Student: What is the target?

Tutor: An EfeO-type cupredoxin-like domain-containing protein from Armatimonadota, possibly just one domain of it. The site combines strand residues with nearby loops and helical positions.

Student: Here is the target sequence: MRAPQAFLLAAFATAVAAGCKSEPVAASTTEGVQRATITIDGGKYTPNLITVQRGKPVALTFKGGQELGCGGTVVFKSLNQSKEVESGKSVTFTFTPDKAGEIPFTCGMDMYDGKVVVK

And the starting nanobody, numbered sequentially like the target: QVKLEESGGGSVQAGGSLRLSCAASGHISGTIFMGWFRQVPGKEREGVARIKTSDGSTWYADSVRDRFTISQDNAKNTVYLQMNSLKLEDTAIYYCTLLQIDWENDGRVYQVWGQGTQVTVSS

Here is the predicted structure of the unmutated complex.
Amino acid sequence: MRAPQAFLLAAFATAVAAGCKSEPVAASTTEGVQRATITIDGGKYTPNLITVQRGKPVALTFKGGQELGCGGTVVFKSLNQSKEVESGKSVTFTFTPDKAGEIPFTCGMDMYDGKVVVK
Amino acid sequence: QVKLEESGGGSVQAGGSLRLSCAASGHISGTIFMGWFRQVPGKEREGVARIKTSDGSTWYADSVRDRFTISQDNAKNTVYLQMNSLKLEDTAIYYCTLLQIDWENDGRVYQVWGQGTQVTVSS
């Protein structure tokens, strides 16, 4: 006869394997719009790969963390759109991609910082 | 409309130093980034360093971190790339570039390129 009920806290800690950092994050669709939030901190965008479907509206929100660095100036050169993000604030880019491919976003220049993968 | 004048390239032994300069002229407004890409023949251009001129924030490729320093003289619309501890693999054509964001035209982006400056590092 065994002792009292083991409080089985099955903390299924899904150890996120520290594998490829380039795994795309799929945008979530709400009211027909594909949405994702990108955090800017330490001069980096997280996530830096977002997957969307072509032909449907996209809204990407960039949220400024404490240390923006160059990342506070978000440039979508191929969309000819740019916005400034302040620490603790957010901006949203909206567009409807109509071709499969990649839409890079960067801090200023065409040095790879992130991209939207259009399927 | 914007033009870039590059200078400062040349040949140096490994472990040596060079300083590149890039002066911008013409109508410049909005948010400005300046920097360098480099290209080894037969390979794609790669980013080296950039600076946002309004606040001096910088970015460096990992391969040049702690060896290269980008700086600016805003009174002259000029940026400098100080290249120290040069290695054979730093041999390339270095292209200055300027990117301008025009906030009065919905954040439209304009980018111009210099003619390129050869840097050769020898043993």

Tutor: All structures and outcomes here are computed, with no experimental check. Swaps are in the binder, and each design is compared with the parent, the best so far.

Student: First is M34→D/S57→R. M34 in CDR1 grazes target M109, and S57 in CDR2 grazes target C70. Would the binder bind better or worse?

Tutor: Far worse, by prediction, with no reliable pose. Position 34 usually faces a nanobody's core, so a charge there may disturb the fold.

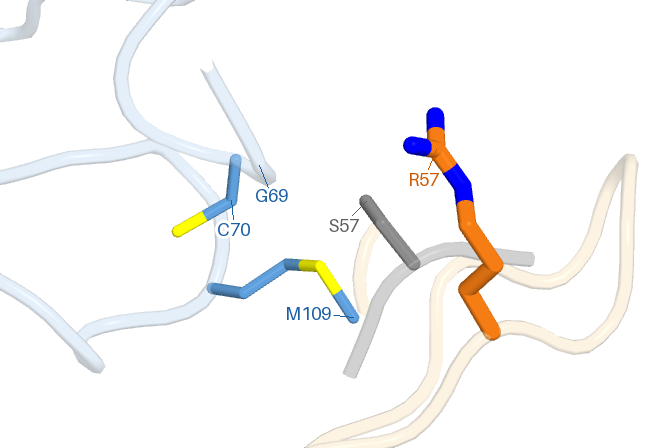
S57→R near target G69, C70 and M109, with the old side chain gray, the new one orange and target residues blue. Only one of the repeated predictions is pictured each time, with dashes for its possible hydrogen bonds; the text counts only contacts that most of the models share.

Student: F33 in CDR1 rests on target T73, C107, G108 and M109, and R108 in CDR3 on target N80. Would F33→R/R108→I hurt the grip?

Tutor: Yes, predicted binding weakens, and the pose is uncertain. Arginine may be a poor substitute for a ring lying against methionine.

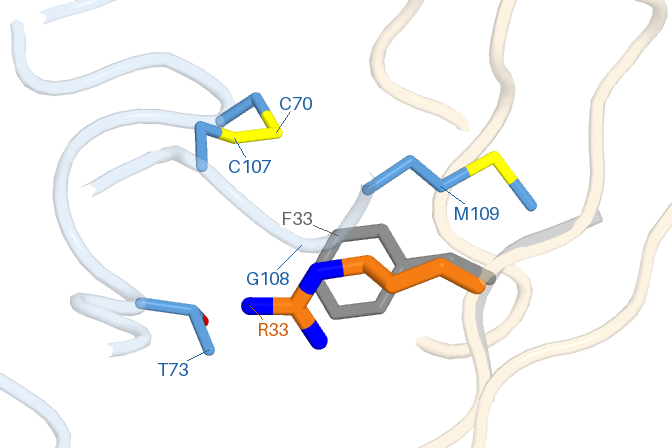
F33→R laid onto the parent's pose, with target C70, T73, C107, G108 and M109.

Student: G35 in CDR1 brushes target M109, while L99 in CDR3 lies against target G108 and M109. Briefly: G35→H/L99→P and binding?

Tutor: The prediction is severe impairment, without a dependable pose. Histidine could crowd the site, or proline could distort the base of CDR3.

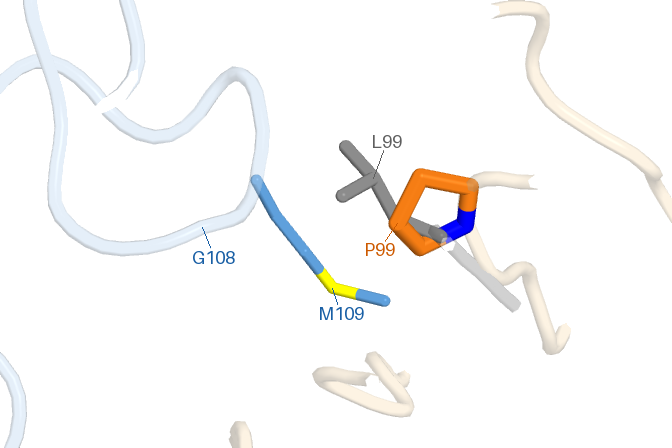
L99→P laid onto the parent's pose, with target G108 and M109.

Student: Next is L99→H/I101→R, changing that leucine and a CDR3 isoleucine that touches target S82. Does it gain or lose affinity?

Tutor: It is predicted to lose a great deal, and no convincing complex forms. Polar replacements plausibly spoil the nonpolar packing.

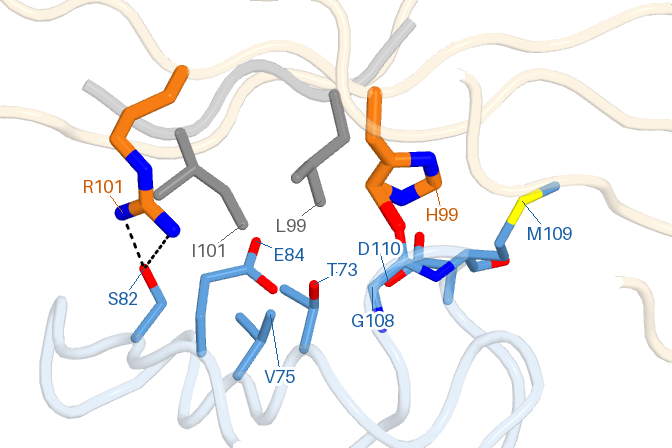
L99→H/I101→R with target T73, V75, S82, E84, G108, M109 and D110.

Student: F33→I/V109→F replaces the ring on target M109 and a CDR3 valine whose backbone hydrogen-bonds to target N80. How is binding affected?

Tutor: Very negatively in the prediction, with the pose unresolved. Hydrophobicity alone seems insufficient, so shape may matter at either position.

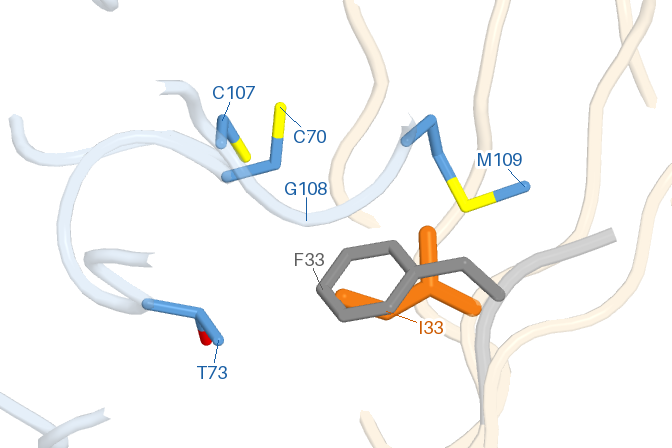
F33→I with target C70, T73, C107, G108 and M109.

Student: R50 in CDR2 contacts target C70, M109 and M111 and hydrogen-bonds to target C107's backbone. T97 in CDR3 also meets M109. Does R50→G/T97→S improve or worsen binding?

Tutor: It improves predicted binding and becomes the parent. G50 only skims the methionines, and S97 has no lasting contact. Binder W59 shifts from target M111 to G69 and C70, while F33 loses target C107 and K52 loses its hydrogen bond to target T73. Contacts don't explain the gain, though removing a bulky charge beside methionines might help.

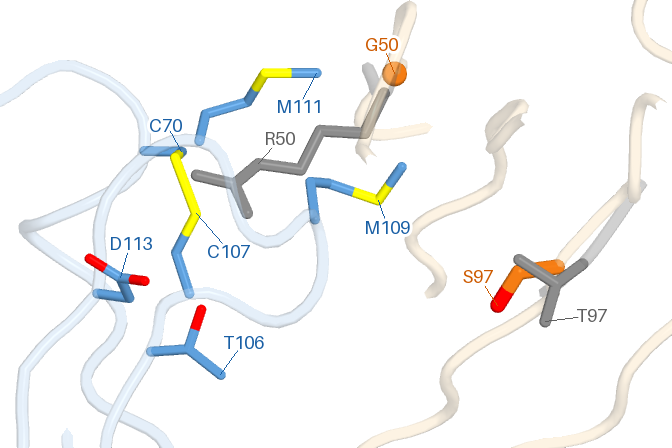
R50→G/T97→S with target C70, T106, C107, M109, M111 and D113.

Student: F33 now sits on target T73 and M109, and W103 in CDR3 spans target S82, K83 and E84. Better or worse after F33→Y/W103→Y?

Tutor: Worse, the prediction suggests. Y33 adds a hydrogen bond to T73, but Y103 keeps only E84. Losing tryptophan's broad cover of the strand may outweigh that bond.

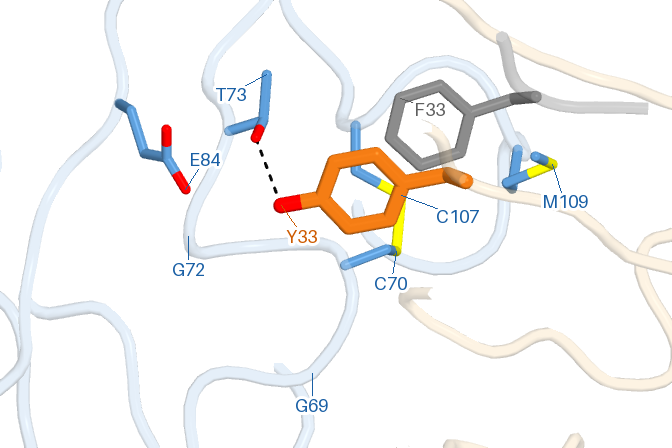
F33→Y with target G69, C70, G72, T73, E84, C107 and M109.

Student: G50 skims the target methionines, and D106 in CDR3 brushes target N80, Q81 and S82. Would G50→F/D106→T hurt the grip?

Tutor: Yes, binding is expected to weaken. F50 presses against target C107, M109 and M111, T106 stays peripheral, and binder W59 loses target G69. Together with the arginine result, this hints that bulk at 50 is unwelcome.

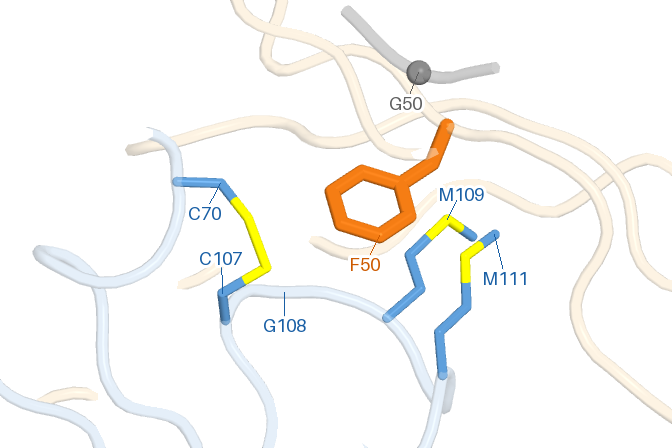
G50→F with target C70, C107, G108, M109 and M111.

Student: I101 leans on target S82, which D106 only brushes. Briefly: I101→V/D106→P and binding?

Tutor: Modelled binding is impaired. V101 hardly reaches target T73 and S82, and P106 makes no steady contact. Shorter reach or a constrained loop could be responsible.

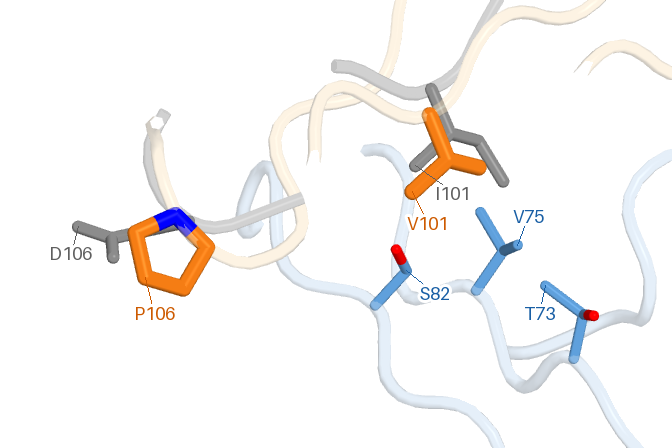
I101→V/D106→P with target T73, V75 and S82.

Student: K52 in CDR2 forms a salt bridge with target E84, and G107 in CDR3 pairs backbones with target S82. Does K52→H/G107→I gain or lose affinity?

Tutor: Predicted affinity falls sharply, leaving no trustworthy pose. Mostly neutral histidine would struggle to keep the bridge, and isoleucine could obstruct the backbone pairing.

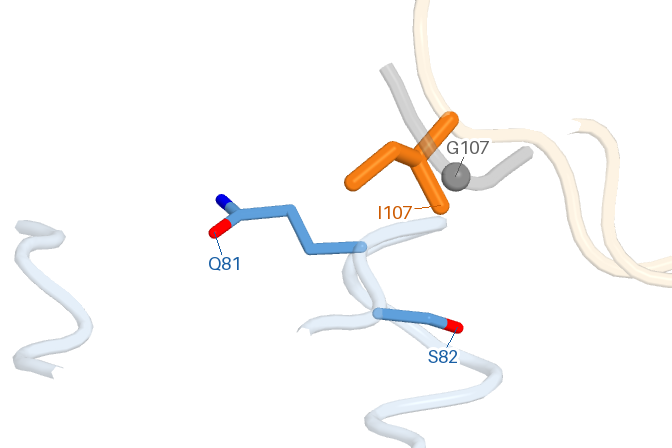
G107→I laid onto the parent's pose, with target Q81 and S82.

Student: F33 covers target T73 and M109, and V109 now touches target V75 as well as bonding to N80. How does F33→Q/V109→L affect binding?

Tutor: Negatively, as modelled. Q33 hydrogen-bonds to T73 and retains M109. L109 contacts target V75 and K77 but drops the N80 bond. Binder I101 loses its packing on target S82, and G107 its backbone pairing there, suggesting CDR3 is pushed out of place.

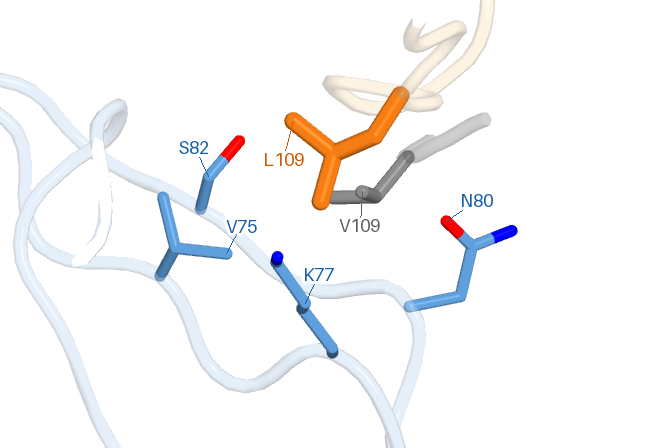
V109→L with target V75, K77, N80 and S82.

Student: G107→A/V109→T changes the residues whose backbones bond to target S82 and N80. Does it improve or worsen binding?

Tutor: It worsens computed binding. A107 only grazes those residues, T109 keeps target V75 without the N80 bond, and binder R108 leaves N80 too. Even a methyl at 107 may be too much, although threonine could share the blame.

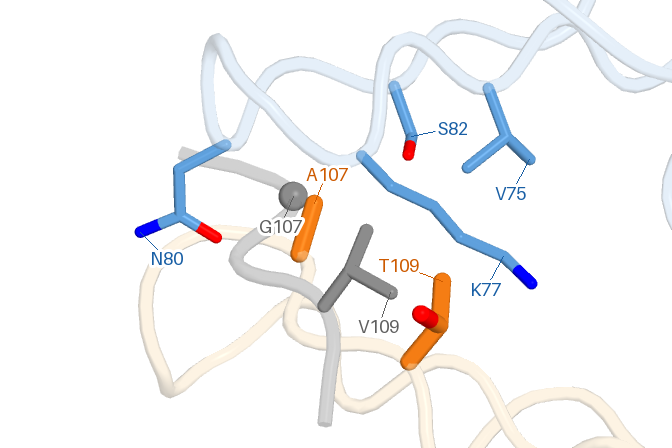
G107→A/V109→T with target V75, K77, N80 and S82.

Student: M34 grazes target M109, and I101 rests on target S82. Better or worse after M34→F/I101→T?

Tutor: Neither; predicted binding is similar, and the parent stays. F34 has no steady target contact, T101 keeps S82, and binder W59 moves from target G69 and C70 to M111. Position 101 apparently tolerates a small polar group.

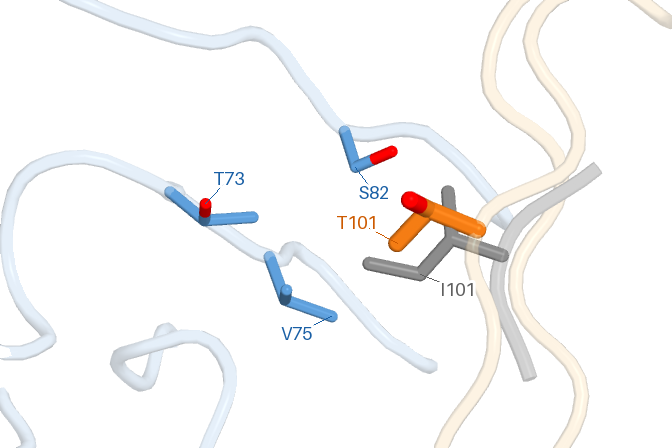
I101→T with target T73, V75 and S82.

Student: D106 brushes the target strand, while V109 holds target V75 and N80. Would D106→H/V109→H hurt the grip?

Tutor: Yes, the prediction is weaker binding. H106 remains marginal, yet H109 touches target V75, K77 and N80, keeping the backbone bond and adding another hydrogen bond to N80. These contacts don't explain the loss.

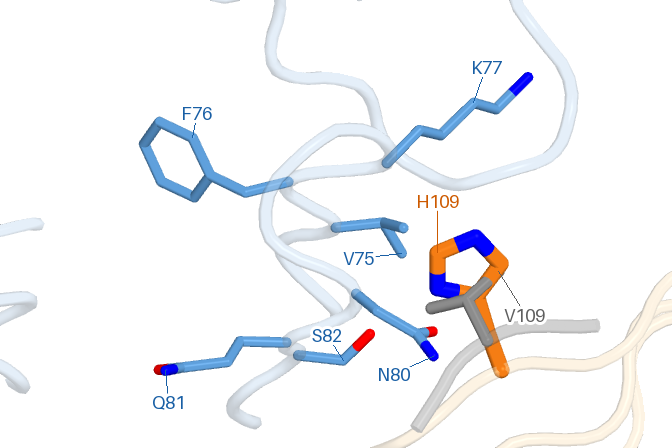
V109→H with target V75, F76, K77, N80, Q81 and S82.

Student: Those same residues, beside the target's N80 strand, change in D106→K/V109→R. Briefly: the effect on binding?

Tutor: Heavy predicted impairment, with no credible pose. Added positive charge near target K77 and K83 may be repelled.

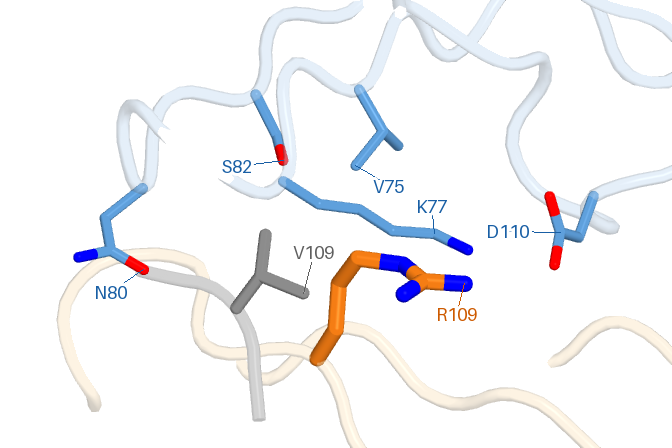
V109→R with target V75, K77, N80, S82 and D110.

Student: M34 grazes target M109, and W59 in CDR2 lies on target G69 and C70. Does M34→V/W59→E gain or lose affinity?

Tutor: It gains predicted affinity and is kept. V34 has no steady target contact, while E59 hydrogen-bonds to target C70's backbone and fits against C70, M109 and M111. A slimmer side chain with a hydrogen-bond acceptor may suit that edge, though neither swap appears alone.

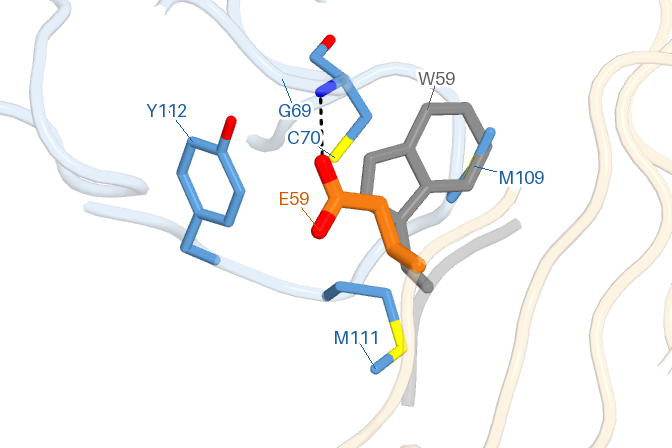
W59→E with target G69, C70, M109, M111 and Y112.

Student: Which design is best overall?

Tutor: The one carrying M34→V/R50→G/W59→E/T97→S. Its predicted binding is far better than the start's, with moderate confidence in the interface.

Its sequence is: QVKLEESGGGSVQAGGSLRLSCAASGHISGTIFVGWFRQVPGKEREGVAGIKTSDGSTEYADSVRDRFTISQDNAKNTVYLQMNSLKLEDTAIYYCSLLQIDWENDGRVYQVWGQGTQVTVSS

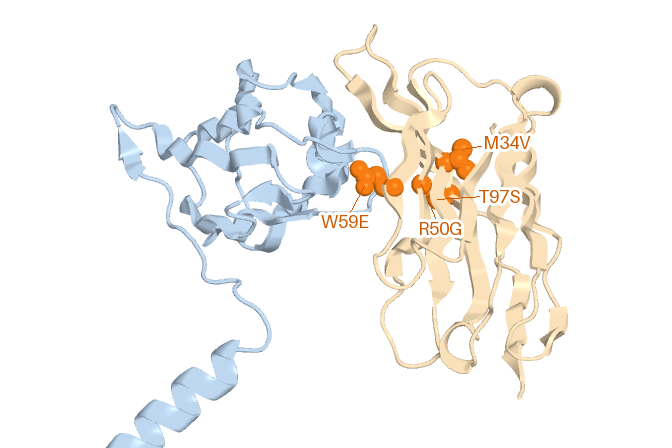
The final complex, with the target pale blue, the binder pale orange and side chains that differ from the start as orange spheres.

Student: What does this target want from a binder?

Tutor: The swaps come in pairs, so individual preferences are inferred. At the target's methionine loop, the predictions favor phenylalanine at binder 33, room at 50 and glutamate at 59, with framework F37 against target D110. Along the target strands, they favor K52 bridging to E84, W103 covering S82 to E84, glycine at 107 pairing with S82, and compact V109 beside V75 and N80. Binder R108 and Q111 add contacts to target N80 and K77, and position 101 accepts isoleucine or threonine.

They argue against charge at binder 34, bulk at 50 or 107, proline or histidine at 99, and positive charge at 106 and 109. Extra contacts alone don't ensure better predicted binding.